# A nanobody interface with a Micromonospora Asp23/Gls24 family protein

The starting design was a 115-residue nanobody that sat against strands and adjoining loops of its target, an Asp23/Gls24 family envelope stress response protein from Micromonospora. All structures and binding changes were computed from a model of each complex, not measured.

Target sequence: MTAHPPTVPGVALPEPIIDAATVARIATETARQVDGVCAVNPASVRLHDQSVGLDLHLITWYGHNVAAVAETVRAAVADRITTSTGLTVVTVTVTVDDLLVPGVDGG

Starting nanobody: EVQLVESGGGLVQAGESLRLSCAASGSTISSSSAGWYRQPPGKQREGVAAISSRGGTGYAESVKGRFAISKANAKNTVYLQMNSLRPEDTAVYYCKVLISGREYWGQGTQVTVSS

The predicted pose of the binder on its target:
Amino acid sequence: MTAHPPTVPGVALPEPIIDAATVARIATETARQVDGVCAVNPASVRLHDQSVGLDLHLITWYGHNVAAVAETVRAAVADRITTSTGLTVVTVTVTVDDLLVPGVDGG
Amino acid sequence: EVQLVESGGGLVQAGESLRLSCAASGSTISSSSAGWYRQPPGKQREGVAAISSRGGTGYAESVKGRFAISKANAKNTVYLQMNSLRPEDTAVYYCKVLISGREYWGQGTQVTVSS
Repeated sequence: MTAHPPTVPGVALPEPIIDAATVARIATETARQVDGVCAVNPASVRLHDQSVGLDLHLITWYGHNVAAVAETVRAAVADRITTSTGLTVVTVTVTVDDLLVPGVDGG
Repeated sequence: EVQLVESGGGLVQAGESLRLSCAASGSTISSSSAGWYRQPPGKQREGVAAISSRGGTGYAESVKGRFAISKANAKNTVYLQMNSLRPEDTAVYYCKVLISGREYWGQGTQVTVSS
């Protein structure tokens, strides 16, 4: 069982603290949902005050335009983090590390 | 001299399970992404599953929910657990590992699923 930040009993639930781990989970899940994305490393998050920078690494499926997938991920993550957390997204860098493609036949 | 050696293939009946292994030597795979491909008889090789360098996984729709890719860094090995096998899963299975920007492939292991 994995330990999580403590909850204080008997106190009204405070507004969720927006921390790097929460941003990383939202960003990673958002990226995973984009068509053409096969796998996503957990997002790297730089959180300062109300601003956030993100680095995402993807594996994509063959048959998709890699640049288009990467741009869709960048835009979707920036939008989702903004709407979900209210943070100012200053950067989202998307790197495609690998393609899961057919072998020598190229398909 | 990076080498990948697949094992675990064989002949099984529909509904059974197999676990494929892809043991790497000559380099560690702890910082590497990996994938499994398969080539059914008379068809093009197709991607089946991938695992990113830090453990994110993805699957082809045809195997989602039945197959699980994993990477055991301490054993320098990539696995593919294949459950609820169907005759259409019959193929030669290949592992691929991306090490320092280069692709390395195993020799392939035959999986045959009879009804």

Numbering is sequential along each chain, without an antibody scheme. In the binder's CDR2, S52, S53 and R54 hydrogen-bonded to target N41, while A50 lay against target I59 and L100. Binder framework residue Y37 bonded to the backbone of target L99 and V101. Binder K96, L98 and E103, in CDR3, gathered around target D98.

## The CDRs along the target strands

The first mutant carried S33T in CDR1, where binder S33 had grazed target I59 and D98. It was predicted to be tolerated, ranking about level with the starting design, which remained the running best. The threonine rested against target I59 and hydrogen-bonded to target D98, but these contacts brought no clear advantage.

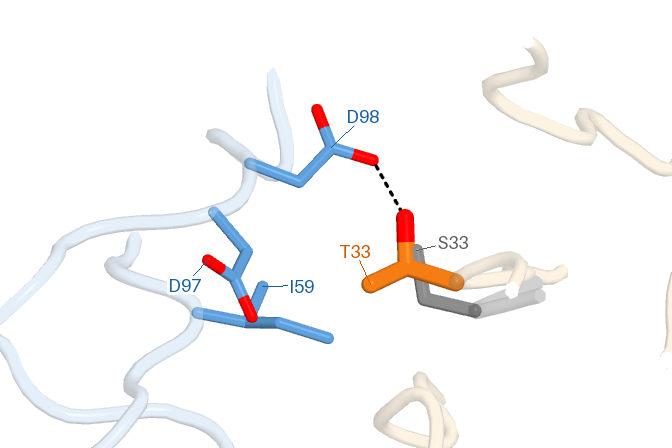
Binder S33T beside target I59, D97 and D98, with the old side chain gray, the new one orange and target residues blue. In every panel, a dashed line is a polar contact in that particular model; only those that persist from model to model count as bonds in the text.

S33I/G58I changed the same serine together with binder G58 in CDR2, which lightly touched target C38, A39 and W61. The mutant ranked far worse and could not be placed reliably on the target. Loss of the hydroxyl, crowding at the former glycine, or both could have been responsible.

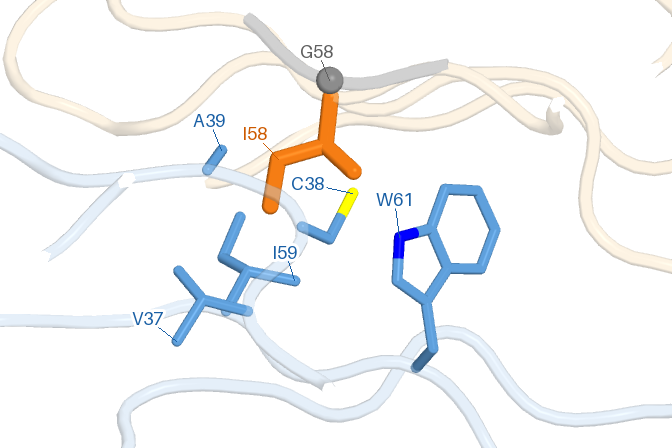
Binder G58I, overlaid on the earlier design's pose, with target V37, C38, A39, I59 and W61.

K96P replaced the CDR3 lysine that formed a salt bridge with target D98 and a hydrogen bond to the backbone of target L99. It was computed to be strongly unfavorable, and no dependable complex emerged. Proline could supply neither interaction and may also have distorted the base of the loop.

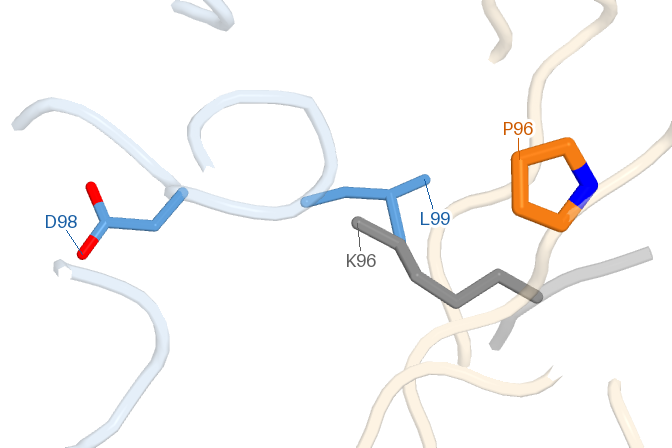
Binder K96P with target D98 and L99.

G56L added a branched side chain to CDR2, where the glycine had brushed target A39 and V40. The mutant was a much poorer predicted binder, with an uncertain placement. The turn may have needed glycine's small size or its unusual range of backbone angles.

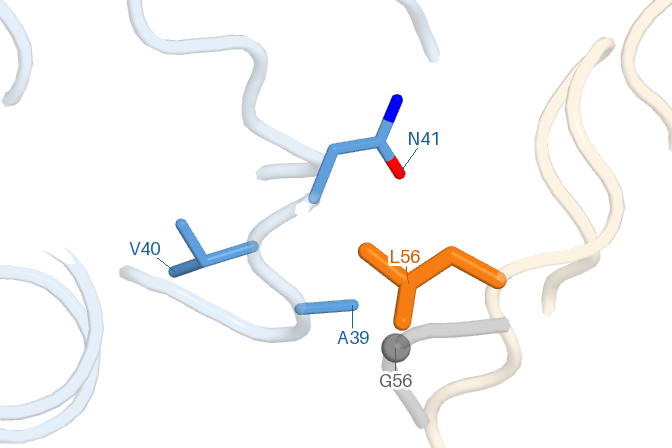
Binder G56L with target A39, V40 and N41.

A50F enlarged the binder alanine that nestled against target I59 and L100. It was heavily disfavored by the calculation, which found no convincing arrangement of the pair. Although the patch was hydrophobic, a space suited to a methyl group probably could not hold a phenyl ring.

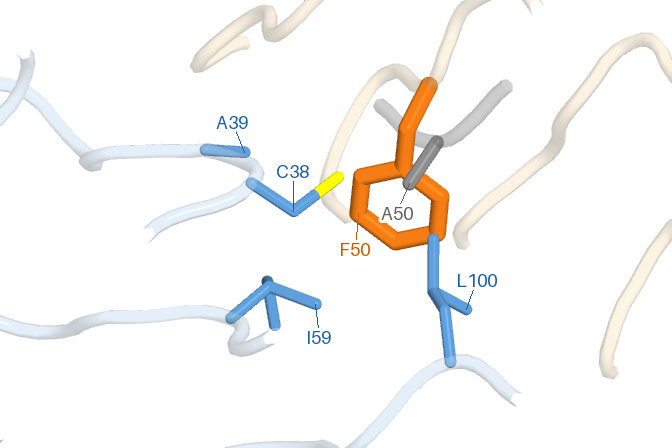
Binder A50F with target C38, A39, I59 and L100.

S53Y/Y59N altered two CDR2 residues: S53 had bonded to target N41 through both backbone and side chain, and Y59 had skimmed target W61. The pair was predicted to be severely damaging. No reliable contacts could be assigned. Replacing a short polar partner of target N41 with a ring was a plausible cause, though neither mutation was tested alone.

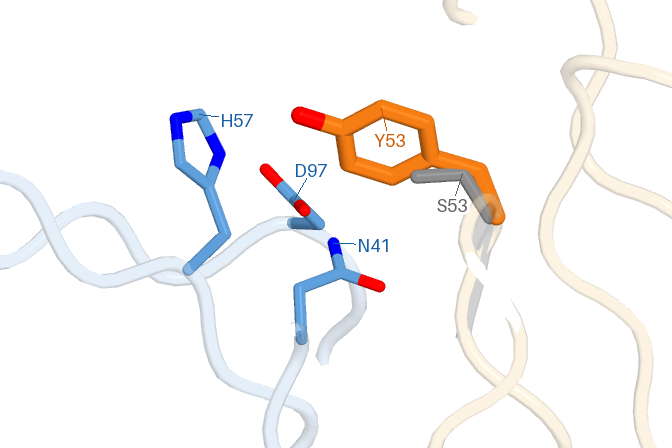
Binder S53Y with target N41, H57 and D97.

G35R/G56L combined an arginine at CDR1 residue G35, which had no steady target contact, with the leucine near target A39 and V40. It ranked far below the running best and had no well-defined position on the target. Because G56L had done likewise alone, the result said little about G35R.

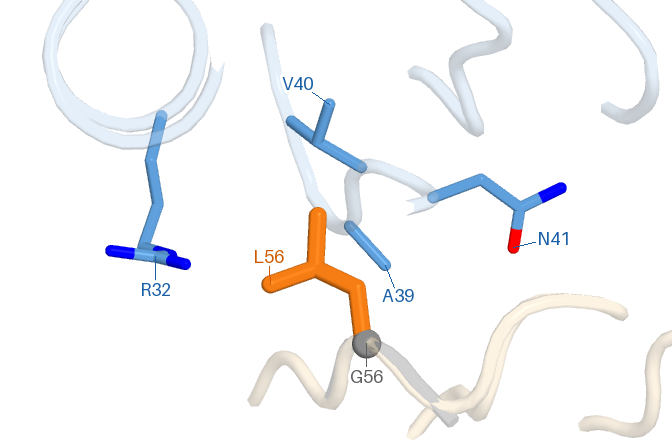
Binder G56L, overlaid on the earlier design's pose, with target R32, A39, V40 and N41.

G58D placed an acid where the binder glycine had lain at the edge of target C38, A39 and W61. It was computed to be highly unfavorable, leaving the binding mode unresolved. This largely nonpolar patch offered little to a carboxylate and may have lacked room for any sizeable side chain.

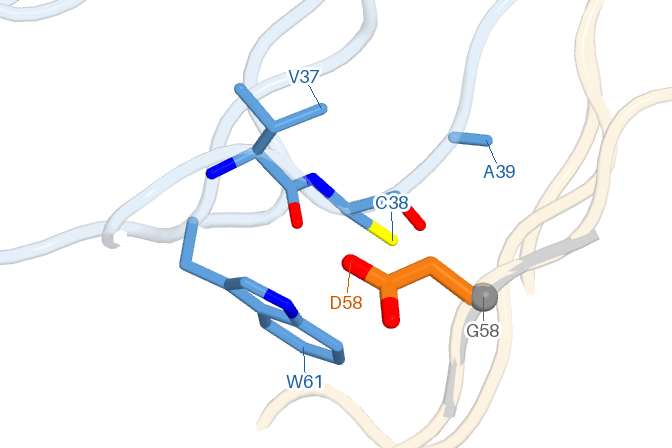
Binder G58D, overlaid on the earlier design's pose, with target V37, C38, A39 and W61.

S32A/S33A removed two CDR1 hydroxyls, from S32, which had no consistent target contact, and S33, which grazed target I59 and D98. The mutant ranked much worse and gave no trustworthy complex. The sparse original contacts did not explain so large a loss, although the tolerance of S33T was consistent with a role for a hydroxyl.

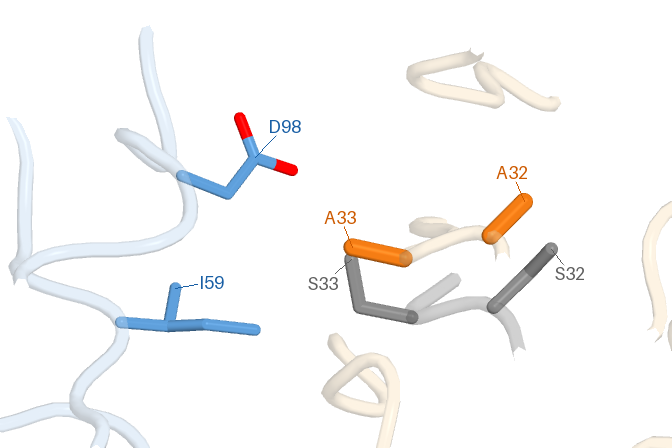
Binder S32A/S33A with target I59 and D98.

## Around target N41, W61 and D98

R54F/L98Y introduced aromatic rings into CDR2 and CDR3. Binder R54 had lain along target N41 and P42, hydrogen-bonding to both, and binder L98 had leaned on target D98. The mutant was a far poorer predicted binder, and its orientation was uncertain. Either ring may have been too bulky, but their effects could not be separated.

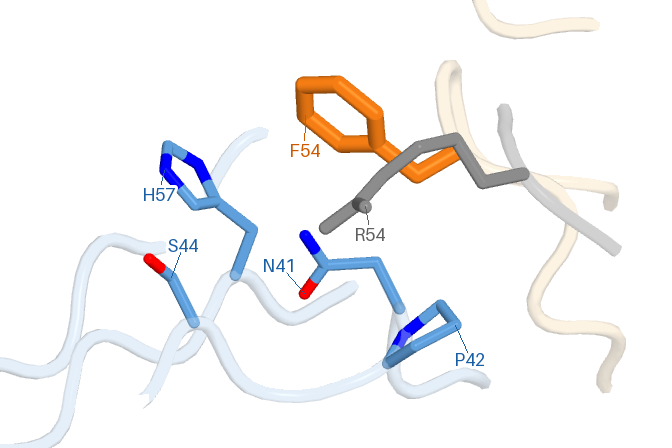
Binder R54F with target N41, P42, S44 and H57.

G58L put a hydrophobic side chain at the binder glycine bordering target C38, A39 and W61. It was strongly disfavored by the calculation, with no credible placement. Since aspartate and leucine fared alike, size or backbone geometry was a likelier constraint than charge.

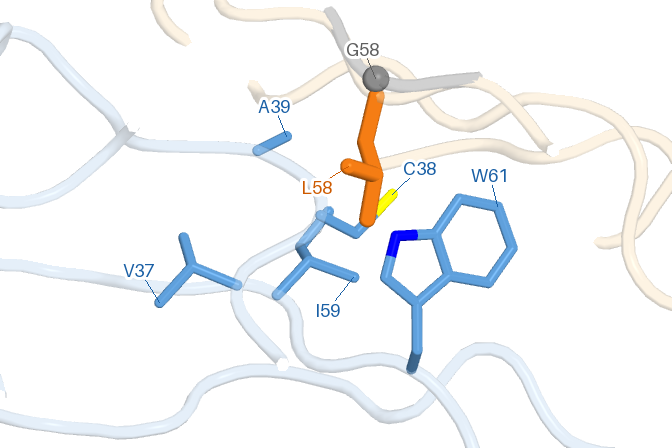
Binder G58L, overlaid on the earlier design's pose, with target V37, C38, A39, I59 and W61.

R54W changed only the binder arginine beside target N41 and P42. It was predicted to be very damaging, and the interface could not be defined. Together with the mutant containing R54F, this suggested that a broad, rigid ring fitted poorly against this target loop.

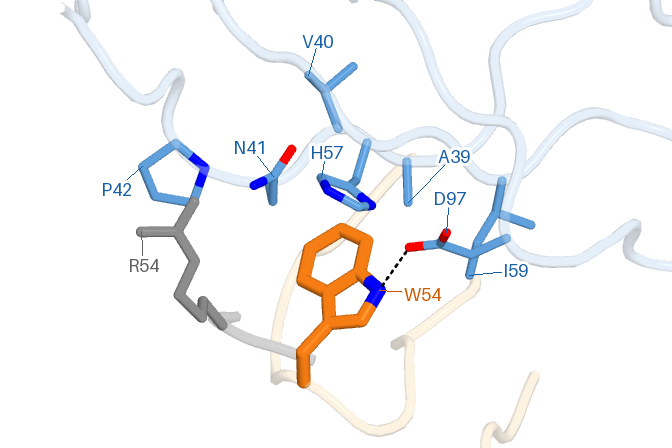
Binder R54W with target A39, V40, N41, P42, H57, I59 and D97.

R54L/L98R exchanged the binder's arginine at target N41 and P42 for leucine, and its leucine at target D98 for arginine. The mutant ranked far better and became the running best, so both mutations were carried forward. Binder L54 still touched target N41 and kept its backbone hydrogen bond there, but no longer reached target P42. Binder R98 lay against target D98 and formed a salt bridge with it.

Elsewhere, binder S33 settled against target D98 and binder S52 against target I59, while binder Y37 lost its bond to the backbone of target L99. The new positive charge plausibly complemented target D98 and eased its repulsion of binder E103, although neither mutation could be credited alone.

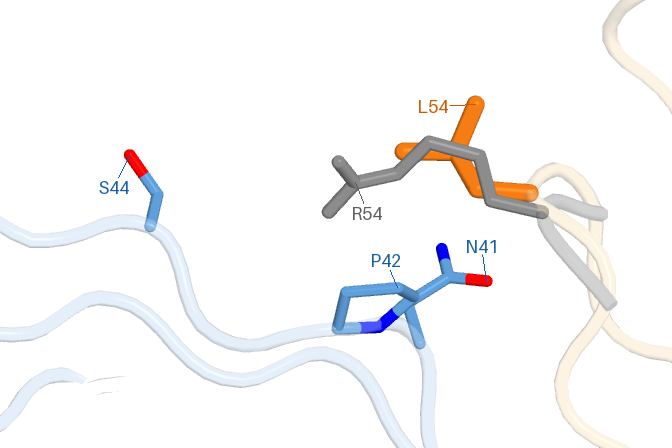
Binder R54L with target N41, P42 and S44.

## CDR2 from its edge to its center

Y59R replaced the binder tyrosine that made glancing contact with target W61. It was computed to be unfavorable relative to the running best. The arginine only brushed target C38 and W61, and binder E46 gained contact with target P102. These changes did not explain the decline, though a charged chain may have suited the nonpolar edge less well than tyrosine.

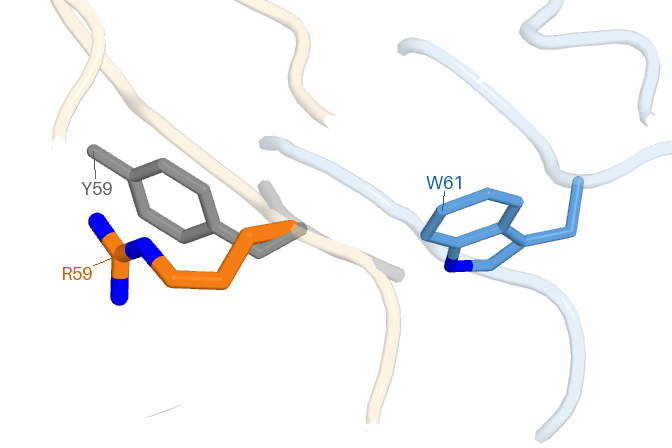
Binder Y59R with target W61.

S52T added a methyl group to the binder serine that hydrogen-bonded to target N41 and touched target I59. It was predicted to be advantageous and joined R54L/L98R in the running best. The threonine kept the hydrogen bond and fitted against target A39, V40, N41 and I59. Its methyl group probably filled a small gap while leaving the hydroxyl in place.

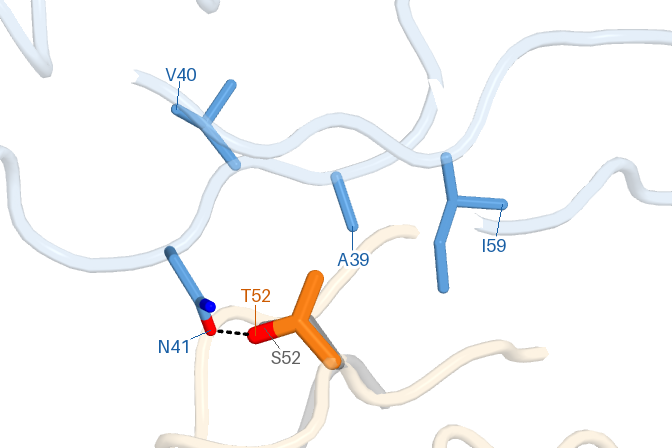
Binder S52T with target A39, V40, N41 and I59.

Y59H substituted a smaller, more polar ring for the binder tyrosine skimming target W61. The mutant ranked worse and was not retained. Histidine kept the faint contact, but binder Y37 lost both its packing and its hydrogen bond at target V101. The tyrosine may therefore have helped indirectly to seat the framework.

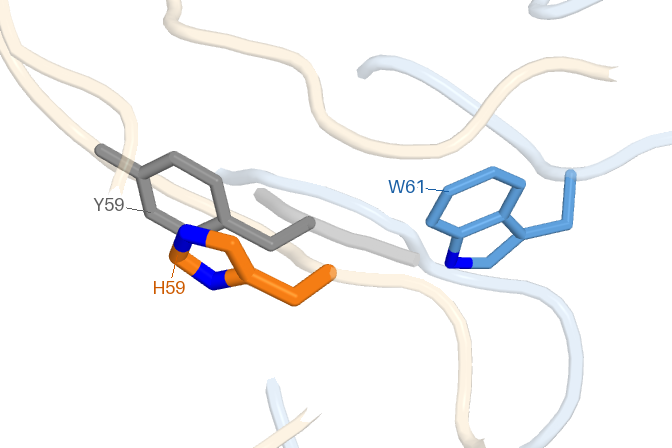
Binder Y59H with target W61.

T52N/L54Q introduced two amides, replacing binder T52, which met target A39, V40, N41 and I59, and binder L54, which met target N41. It was strongly disfavored by the calculation and yielded no reliable complex. Asparagine may have fitted poorly in a space that accepted serine and threonine, but the glutamine could also have contributed.

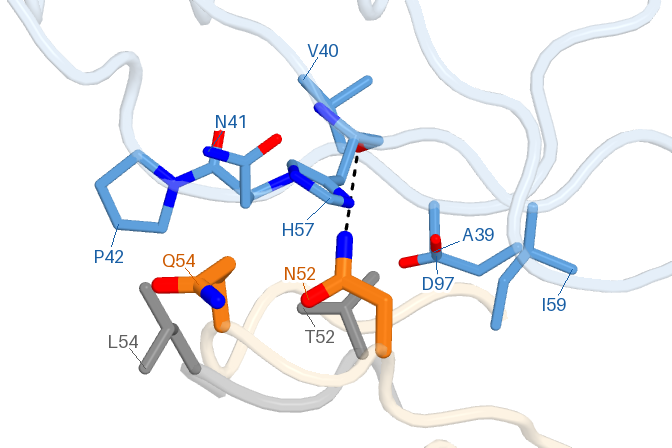
Binder T52N/L54Q with target A39, V40, N41, P42, H57, I59 and D97.

S53A/G58P removed the binder hydroxyl bonded to target N41 and replaced the binder glycine that now grazed target C38 and A39. The pair was predicted to be severely damaging, with no settled orientation. The lost hydrogen bond and proline's rigid ring were both plausible causes, the latter in keeping with the other replacements of binder G58.

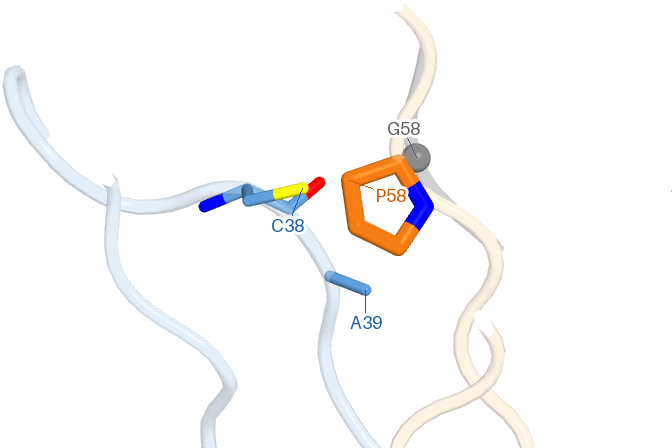
Binder G58P, overlaid on the earlier design's pose, with target C38 and A39.

T52N/Y59F changed the binder threonine lying among target A39, V40, N41 and I59, and removed the hydroxyl of the binder tyrosine near target W61. It ranked far worse, and its contacts could not be established. The similar result for both mutants containing T52N pointed toward the asparagine, without isolating it.

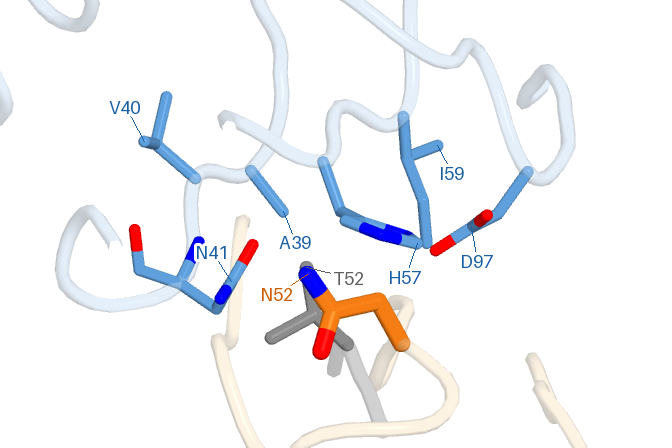
Binder T52N with target A39, V40, N41, H57, I59 and D97.

## The interface as a whole

The best design overall was S52T/R54L/L98R, a far better predicted binder than the starting nanobody, although its modelled interface was only moderately certain.

Final sequence: EVQLVESGGGLVQAGESLRLSCAASGSTISSSSAGWYRQPPGKQREGVAAITSLGGTGYAESVKGRFAISKANAKNTVYLQMNSLRPEDTAVYYCKVRISGREYWGQGTQVTVSS

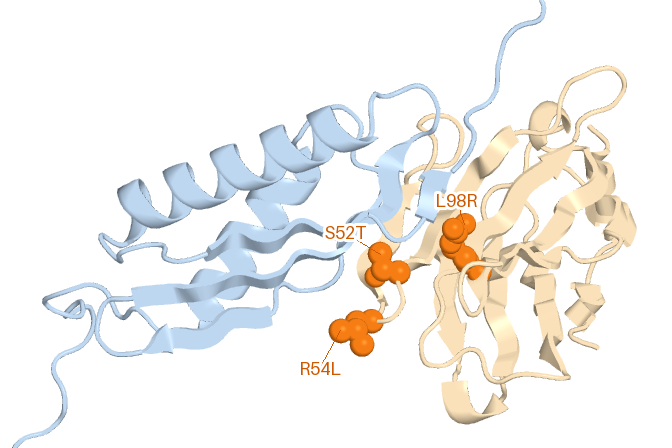
The whole final complex, with the target pale blue, the binder pale orange and the side chains changed by S52T/R54L/L98R as orange spheres.

In this complex, binder S33 hydrogen-bonded to target D98, and binder K96 kept its salt bridge there and its bond to the backbone of target L99. Binder R98 still rested against target D98, although their salt bridge was no longer evident. In the framework, binder Y37 lay against target L100 and V101, and both it and binder G47 bonded to the backbone of target V101. Binder Q44 and E46 touched target V104 and G103, respectively. None of these framework positions was varied.

The predictions favored a binder with a compact CDR2: alanine at 50 against target I59 and L100, with threonine at 52 and serine at 53 hydrogen-bonding to target N41. Around target D98, they favored a small hydroxyl-bearing residue at binder position 33, lysine at 96 and arginine at 98, the last tested only together with leucine at 54. They also favored keeping binder G56, G58 and Y59, despite their light contacts. The calculations argued against large rings at binder positions 50 and 54, proline at 96 and added bulk at either CDR2 glycine, and, less certainly, against asparagine at 52.